# Side-chain recognition between a minibinder and an AsnC-type regulator

The target is an AsnC-type transcription regulator from Lactobacillaceae.

Target sequence: MDKTDLKILNALQADARISLKALADQCFISSPAISARITRLKKSGIIRDYQANLNFEKLNYHIKAYIQLQLEPTQKERFYPFVAGIPNILECDCITGEYSQILKVIFESTQALDEFVNQLQTFGKTSTQIVFSTSVPNRGLTLPDDHDMSKINH

Starting minibinder sequence: SRSERLMRALYEELYRSLPEPDRRIASYTYRSYVRFGGTRELARNVYRFFYYIGKDVPGLRGIFEALARELF

The two are predicted to dock like this:
């Protein structure tokens, strides 16, 4: 991973539709060289995929929530298939602490959220937090120009 | 489509055969599938869940096999 690869990754995180020409200009290399680097980054698995980042509020999805679940051991085998099949679940993670799962969800209304929570409670105890506002939206991580963290002694 | 008809047939049999709470969870899942359907990946995920809750229900093997041929 070199400095040029980091520039490409940062540019793609900001705008995945950036042209090869614009990347080439920013990186001071040819468009074919950019294309070759992107192909390698995809093949290595560093770039997993490209997805549009949507404004769900404008699509009438007004309710964003986090649901913690204490998953009952007897429910584990059917839980993961269940959550995989519910599109309103944006993320589901295994976590530490009192609860073992946290779900990031998006719904049109509190009524729709409540209906989902009722289903989810068949798998264990839940705790729901509705998001009132988001100060830092979903975004990429700007990668530093070098990965030598030994310069950070503080 | 054929996969949609098979999924409906599968759901209807699951609804008749499953006790609560699995019946209402299947109902919730099927209603979500109908609303958000249109991708093979969603159909595959719903299929996997229905298989887990319905694998021991007698008489569903044929529907599961037919639907799997459409989705995989």
């Amino acid at each position: 991973m070199d400095k040029t690869d980091l520039k490409i990754l940062n540019a793609l995180q900001a705008d995945a539709r950036i042209s090869l020409k614009a990347l080439a200009d920013q990186c001071f290399i040819s468009s074919p060289a950019i294309s070759a680097r992107i192909t390698r980054l995809k093949k290595s698995g560093i770039i997993r995929d490209y997805q549009a980042n949507l404004n769900f509020e404008k699509l009438n999805y007004h309710i964003k929530a986090y649901i913690q679940l204490q998953l009952e051991p007897t429910q584990k085998e059917r839980f993961y298939p269940f959550v995989a099949g519910i599109p309103n679940i944006l993320e589901c993670d295994c976590i530490t602490g009192e609860y073992s799962q946290i779900l990031k969800v998006i719904f049109e209304s509190t009524q729709a959220l409540d209906e989902f929570v009722n289903q989810l409670q068949t798998f264990g105890k839940t705790s729901t937090q509705i998001v009132f506002s988001t100060s830092v939206p979903n975004r990429g991580l700007t990668l530093p120009d070098d990965h030598d963290m030994s310069k950070i002694n503080h | 489509s054929r996969s949609e008809r098979l999924m409906r047939a599968l759901y209807e049999e699951l609804y008749r055969s499953l006790p609560e709470p699995d019946r209402r969870i299947a109902s919730y899942t099927y209603r979500s599938y109908v609303r958000f359907g249109g991708t093979r990946e969603l159909a595959r995920n719903v299929y996997r869940f229905f298989y887990y809750i319905g694998k021991d229900v007698p008489g569903l093997r044929g529907i599961f096999e037919a639907l799997a041929r459409e989705l995989f």

All structures and binding outcomes here are computed predictions, and none comes from an experiment.

## Helices 2 and 3 against the target's Pro81, Phe116 and Arg78

The first candidate swaps tyrosine 52 to arginine in the binder's helix 3, and is predicted to bind far more weakly than the starting design. Tyr52 rests against the target's Pro81, whereas the arginine variant has no reliable modelled placement. A positive charge may be unwelcome so near the target's Arg78.

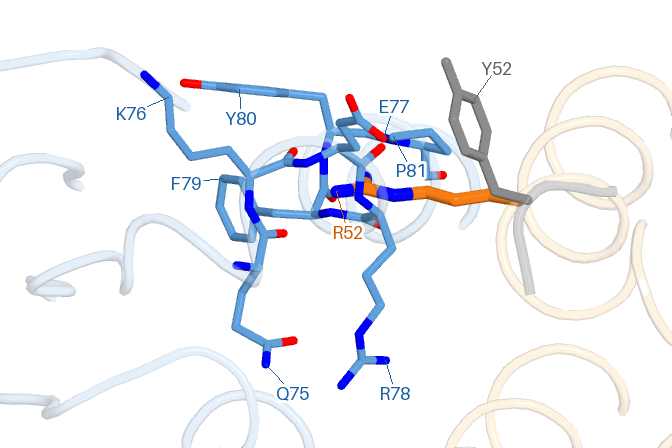
Tyrosine 52 to arginine, laid onto the earlier pose, with the old side chain in gray, the new in orange, and target residues including Glu77, Arg78 and Pro81 in blue. Only one of the repeated predictions is pictured each time, with dashes for its possible hydrogen bonds; a bond that most other predictions lack is treated as absent in the text.

Swapping the same tyrosine 52 to lysine is strongly disfavored by the calculation. The ring that lay on Pro81 is gone, and again no dependable complex emerges. Lysine and arginine differ in shape, so their shared charge is a plausible cause.

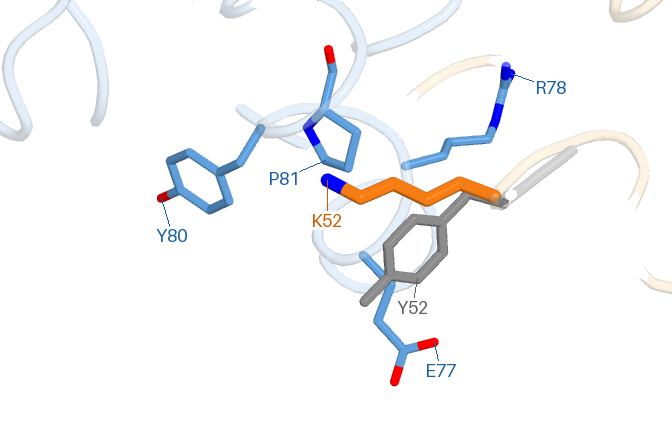
Tyrosine 52 to lysine, laid onto the earlier pose near the target's Glu77, Arg78 and Pro81.

In the binder's helix 2, tyrosine 28 to arginine gives much weaker predicted binding. Tyr28 lies against the target's Ile86, Glu115, Phe116 and Gln119, while the variant cannot be placed with confidence. Arginine could in principle pair with Glu115, but it probably suits the nonpolar Ile86 and Phe116 poorly.

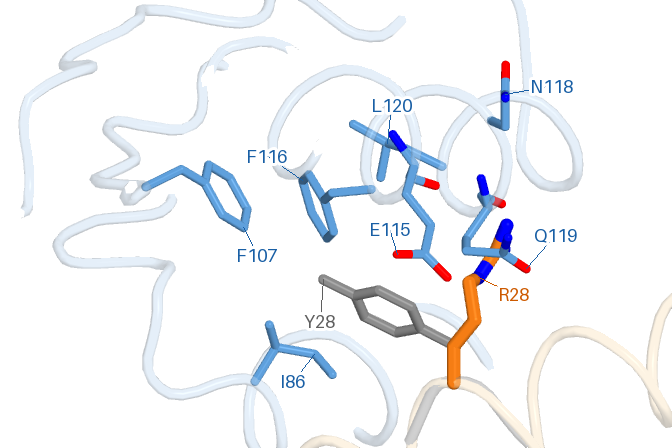
Tyrosine 28 to arginine, overlaid on the earlier pose with the target's Ile86, Glu115, Phe116 and Gln119.

The opposite charge, tyrosine 28 to glutamate, is also heavily disfavored. No convincing bound arrangement replaces the ring's contacts. A carboxylate is costly to remove from water, and here it might also be repelled by the target's Glu115.

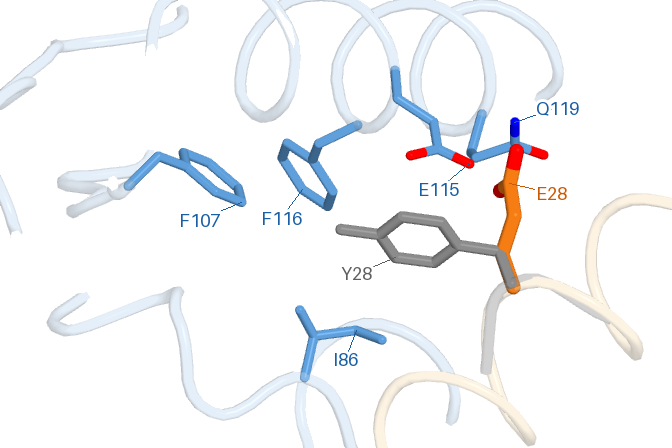
Tyrosine 28 to glutamate, overlaid on the earlier pose with the target's Ile86, Glu115 and Phe116.

With aspartate 22 to serine, also in helix 2, the binder is expected to bind far more weakly. Asp22 forms a salt bridge with the target's Arg78, which a short, neutral serine cannot do. The variant's position on the target becomes uncertain, suggesting that this charge pair helps to locate the binder.

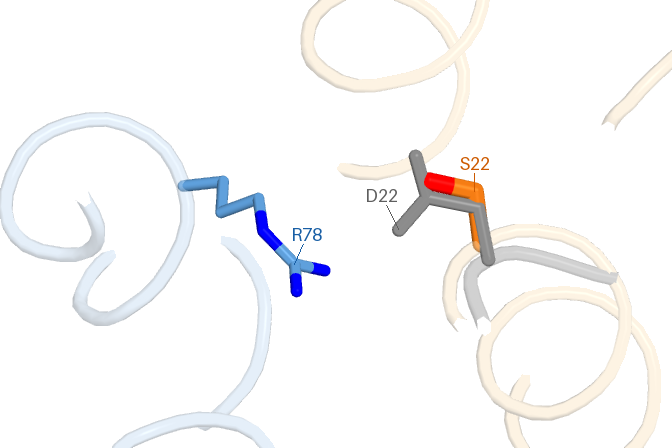
Aspartate 22 to serine, set on the earlier pose beside the target's Arg78.

The calculation strongly disfavors tyrosine 28 to methionine, so the starting design remains the running best. Methionine is nonpolar and might seem suited to the target's Ile86 and Phe116, yet it yields no trustworthy pose. A flexible hydrophobic chain appears to be a poor substitute for a flat ring here.

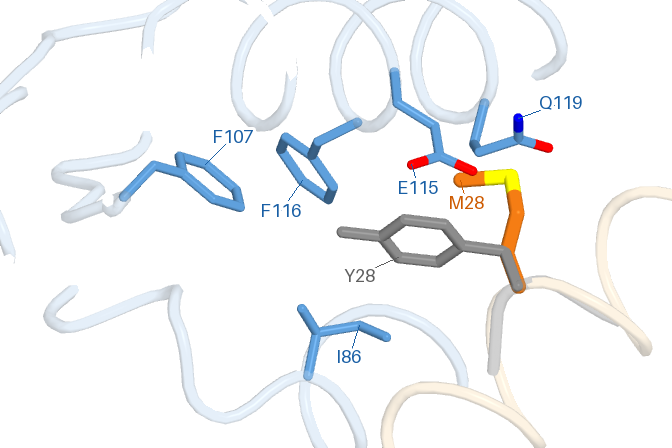
Tyrosine 28 to methionine, set on the earlier pose among the target's Ile86, Phe116 and Gln119.

## Helix 2 along the target's Glu115 to Phe123

A candidate carrying isoleucine 25 to methionine in helix 2 is predicted to bind more tightly, and becomes the running best. Ile25 touches the target's Phe82 and Thr122, and Met25 keeps these while reaching Phe123. Nearby, the binder's Arg24 gains a hydrogen bond to Thr122, and its Tyr28 gains contact with Phe82. The longer side chain, unbranched near the backbone, may let the helix sit more snugly.

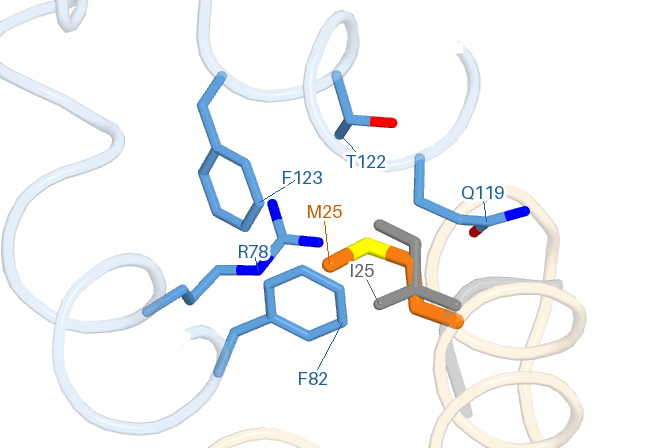
Isoleucine 25 to methionine, with the target's Phe82, Thr122 and Phe123.

Farther along helix 2, arginine 31 to lysine leaves predicted binding about the same, and the swap is not kept. Arg31 makes a salt bridge with the target's Glu115, whereas Lys31 finds no lasting partner. That bridge seems to add little, at least while the position stays positively charged.

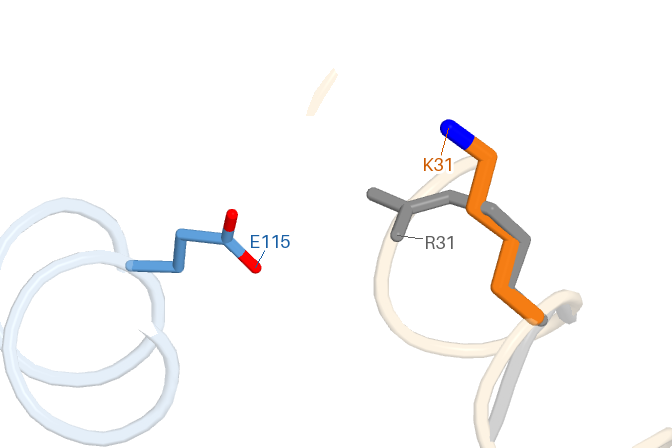
Arginine 31 to lysine, beside the target's Glu115.

## Helix 3 beside the target's Glu77 and Arg78

Tyrosine 52 to glutamate is favored by the calculation, and joins Met25 in the running best. In the Met25 design, Tyr52 leans on the target's Glu77 rather than Pro81. Glu52 lies against both Glu77 and Arg78, which brings its negative charge close to that of Glu77. This should be a penalty, so the contacts do not fully explain the gain. Attraction to Arg78 would fit the poor results for arginine and lysine, although the model shows no salt bridge from Glu52.

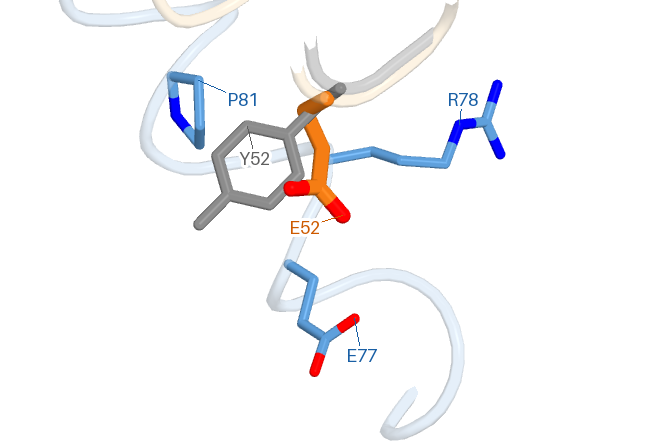
Tyrosine 52 to glutamate, with the target's Glu77, Arg78 and Pro81.

Changing the new glutamate 52 to tryptophan makes predicted binding much weaker, so Glu52 stays. Trp52 touches the target's Glu77 and Pro81 but gives up Arg78. Covering the proline with a large ring apparently does not make up for losing an acidic side chain beside the arginine.

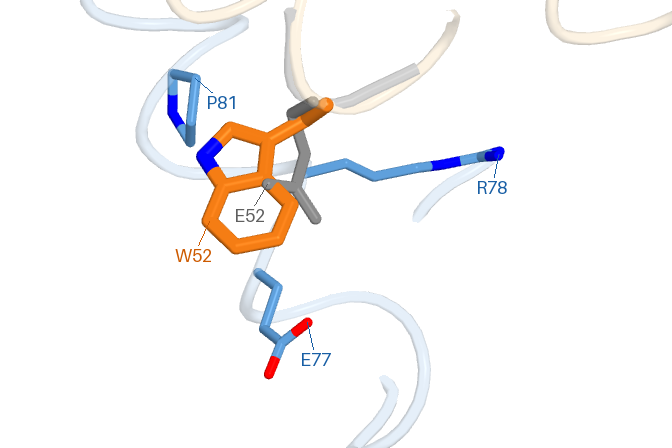
Glutamate 52 to tryptophan, with the target's Glu77, Arg78 and Pro81.

## The surface around the target's Phe82 and Gly85

Back in helix 2, the candidate with tyrosine 28 to isoleucine is predicted to bind far more weakly than the running best. Tyr28 spans the target's Phe82, Ile86, Glu115, Phe116 and Gln119, of which Ile28 retains only Gln119. The binder's Arg24 also loses its hydrogen bond to Thr122, although Met25 regains a contact with Phe82 that is absent from the running best. Isoleucine seems too short to cover the surface that the ring occupies.

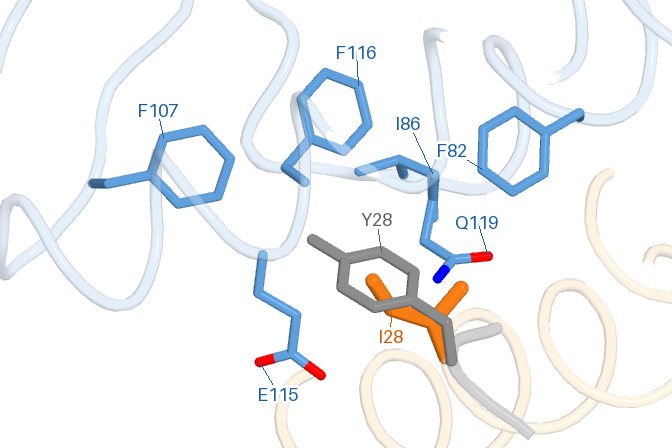
Tyrosine 28 to isoleucine, among the target's Phe82, Ile86, Phe116 and Gln119.

In helix 3, valine 46 to phenylalanine is strongly disfavored. Val46 only grazes the target's Gly85, and with phenylalanine the calculation settles on no credible complex. Light contact need not mean spare room: the ring may collide with the target's backbone or disturb the binder's own helices.

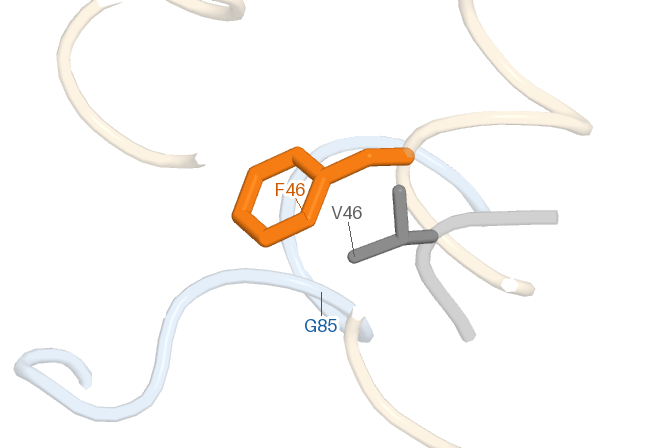
Valine 46 to phenylalanine, near the target's Gly85.

Tighter binding is predicted for methionine 25 to leucine, which is carried forward with Glu52 as the running best. Before the swap, Met25 touches just Thr122 and Phe123 of the target. Leu25 holds these and adds Phe82 and Gln119. Leucine branches farther from the backbone than isoleucine and is less flexible than methionine, which may let it fill this space more steadily than either.

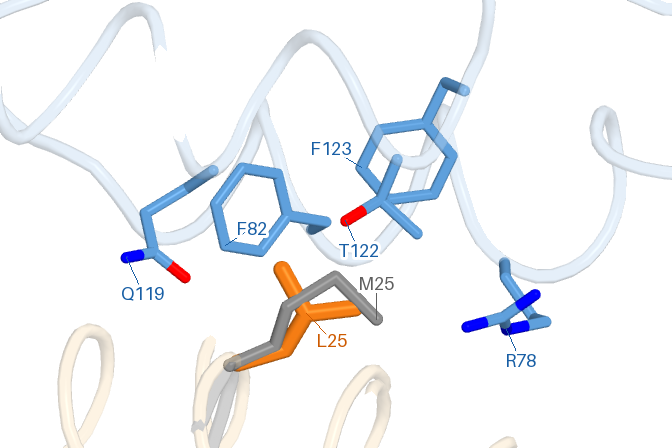
Methionine 25 to leucine, with the target's Phe82, Gln119, Thr122 and Phe123.

## Polar groups and the margins of the interface

The swap of aspartate 22 to glutamine is predicted to weaken binding, and Asp22 is retained. Gln22 still lies against the target's Arg78, and the binder's Ile53 now meets that arginine too, but the salt bridge is gone. Taken with the serine result, this suggests that position 22 needs the negative charge as well as the contact.

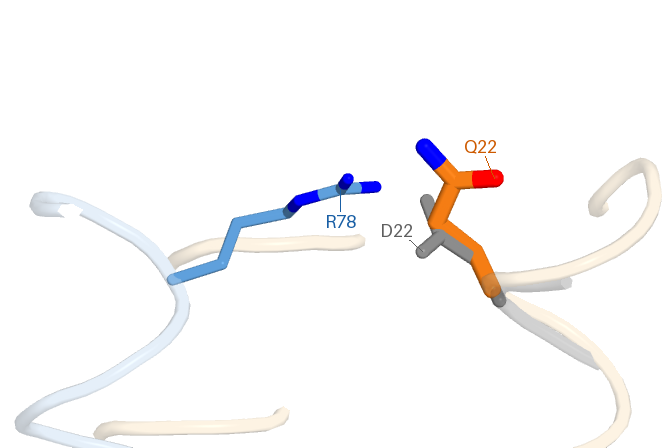
Aspartate 22 to glutamine, beside the target's Arg78.

Tyrosine 28 to phenylalanine is neither favored nor disfavored, and the running best keeps its tyrosine. Phe28 preserves the contacts with the target's Phe82, Ile86, Glu115, Phe116 and Gln119. Since every nonaromatic replacement tried here fares far worse, the ring appears to do the work, with little help from the hydroxyl.

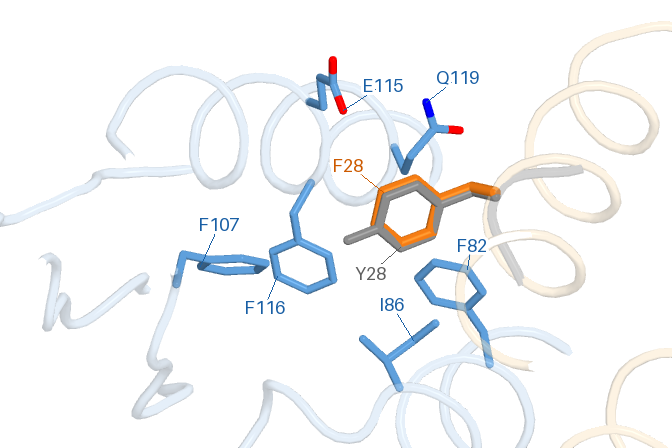
Tyrosine 28 to phenylalanine, among the target's Phe82, Ile86, Glu115, Phe116 and Gln119.

In the binder's helix 1, arginine 5 to glutamate makes no clear difference to predicted binding and is not adopted. Neither side chain stays in touch with the target, which probably explains why even a reversal of charge is tolerated.

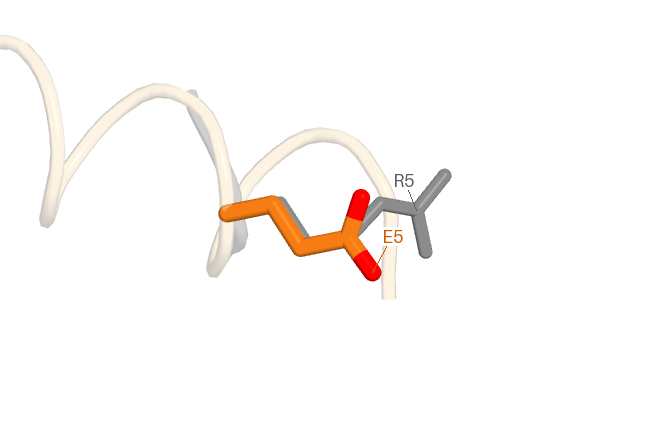
Arginine 5 to glutamate, with no target residue near enough to draw.

A candidate with isoleucine 53 to lysine, in helix 3, is expected to bind much more weakly and is set aside. Ile53 only brushes the target's Arg78, yet the lysine variant has no well-defined place on the target. Repulsion from Arg78 would echo the results at neighboring position 52, though the loss of nonpolar packing within the binder could also contribute.

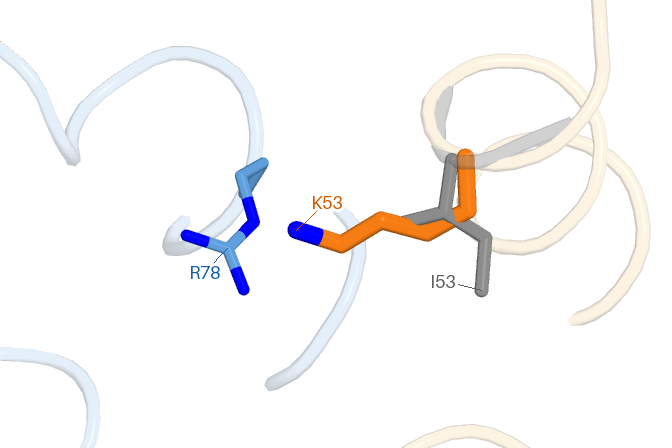
Isoleucine 53 to lysine, laid onto the earlier pose beside the target's Arg78.

## The interface as a whole

The best design of the series differs from the start by isoleucine 25 to leucine and tyrosine 52 to glutamate. It is predicted to bind far more tightly than the starting design, and its interface is modelled with confidence.

Final minibinder sequence: SRSERLMRALYEELYRSLPEPDRRLASYTYRSYVRFGGTRELARNVYRFFYEIGKDVPGLRGIFEALARELF

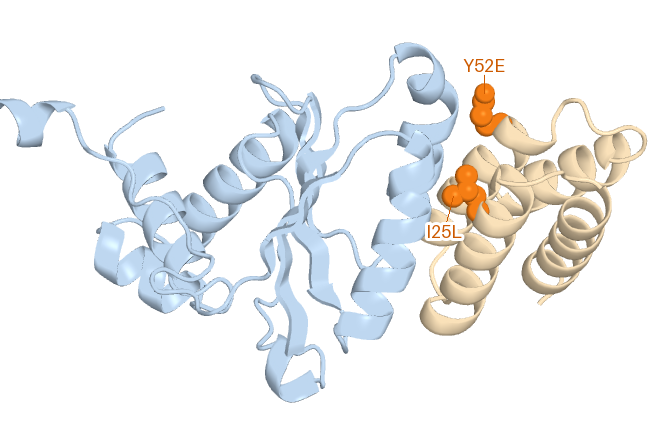
The whole final complex, with the target in pale blue, the binder in pale orange, and the changed side chains Leu25 and Glu52 as orange spheres.

The predictions favor a binder whose helix 2 presents an aromatic ring at position 28, either tyrosine or phenylalanine, to the target's Phe82, Ile86 and Phe116. At position 25, leucine is the best of the side chains tried against the target's Phe82, Gln119, Thr122 and Phe123. Around the target's Arg78 they favor acidic residues, with Asp22 forming the salt bridge and Glu52 lying alongside.

Other modelled contacts complete the interface, though no swap tests them. The binder's Pro21 and Arg24 meet the target's Thr122, Arg35 pairs with Glu108, and Phe36 and Leu42 cover the loop at Pro87. The binder's Asn45 hydrogen-bonds to the backbone of Ala84, and its Phe49 rests on Pro81 and Phe82.

The calculation tolerates lysine at binder position 31 and glutamate at 5. It disfavors nonaromatic side chains at 28, neutral replacements at 22, positive charge at 52 or 53, tryptophan at 52 and phenylalanine at 46.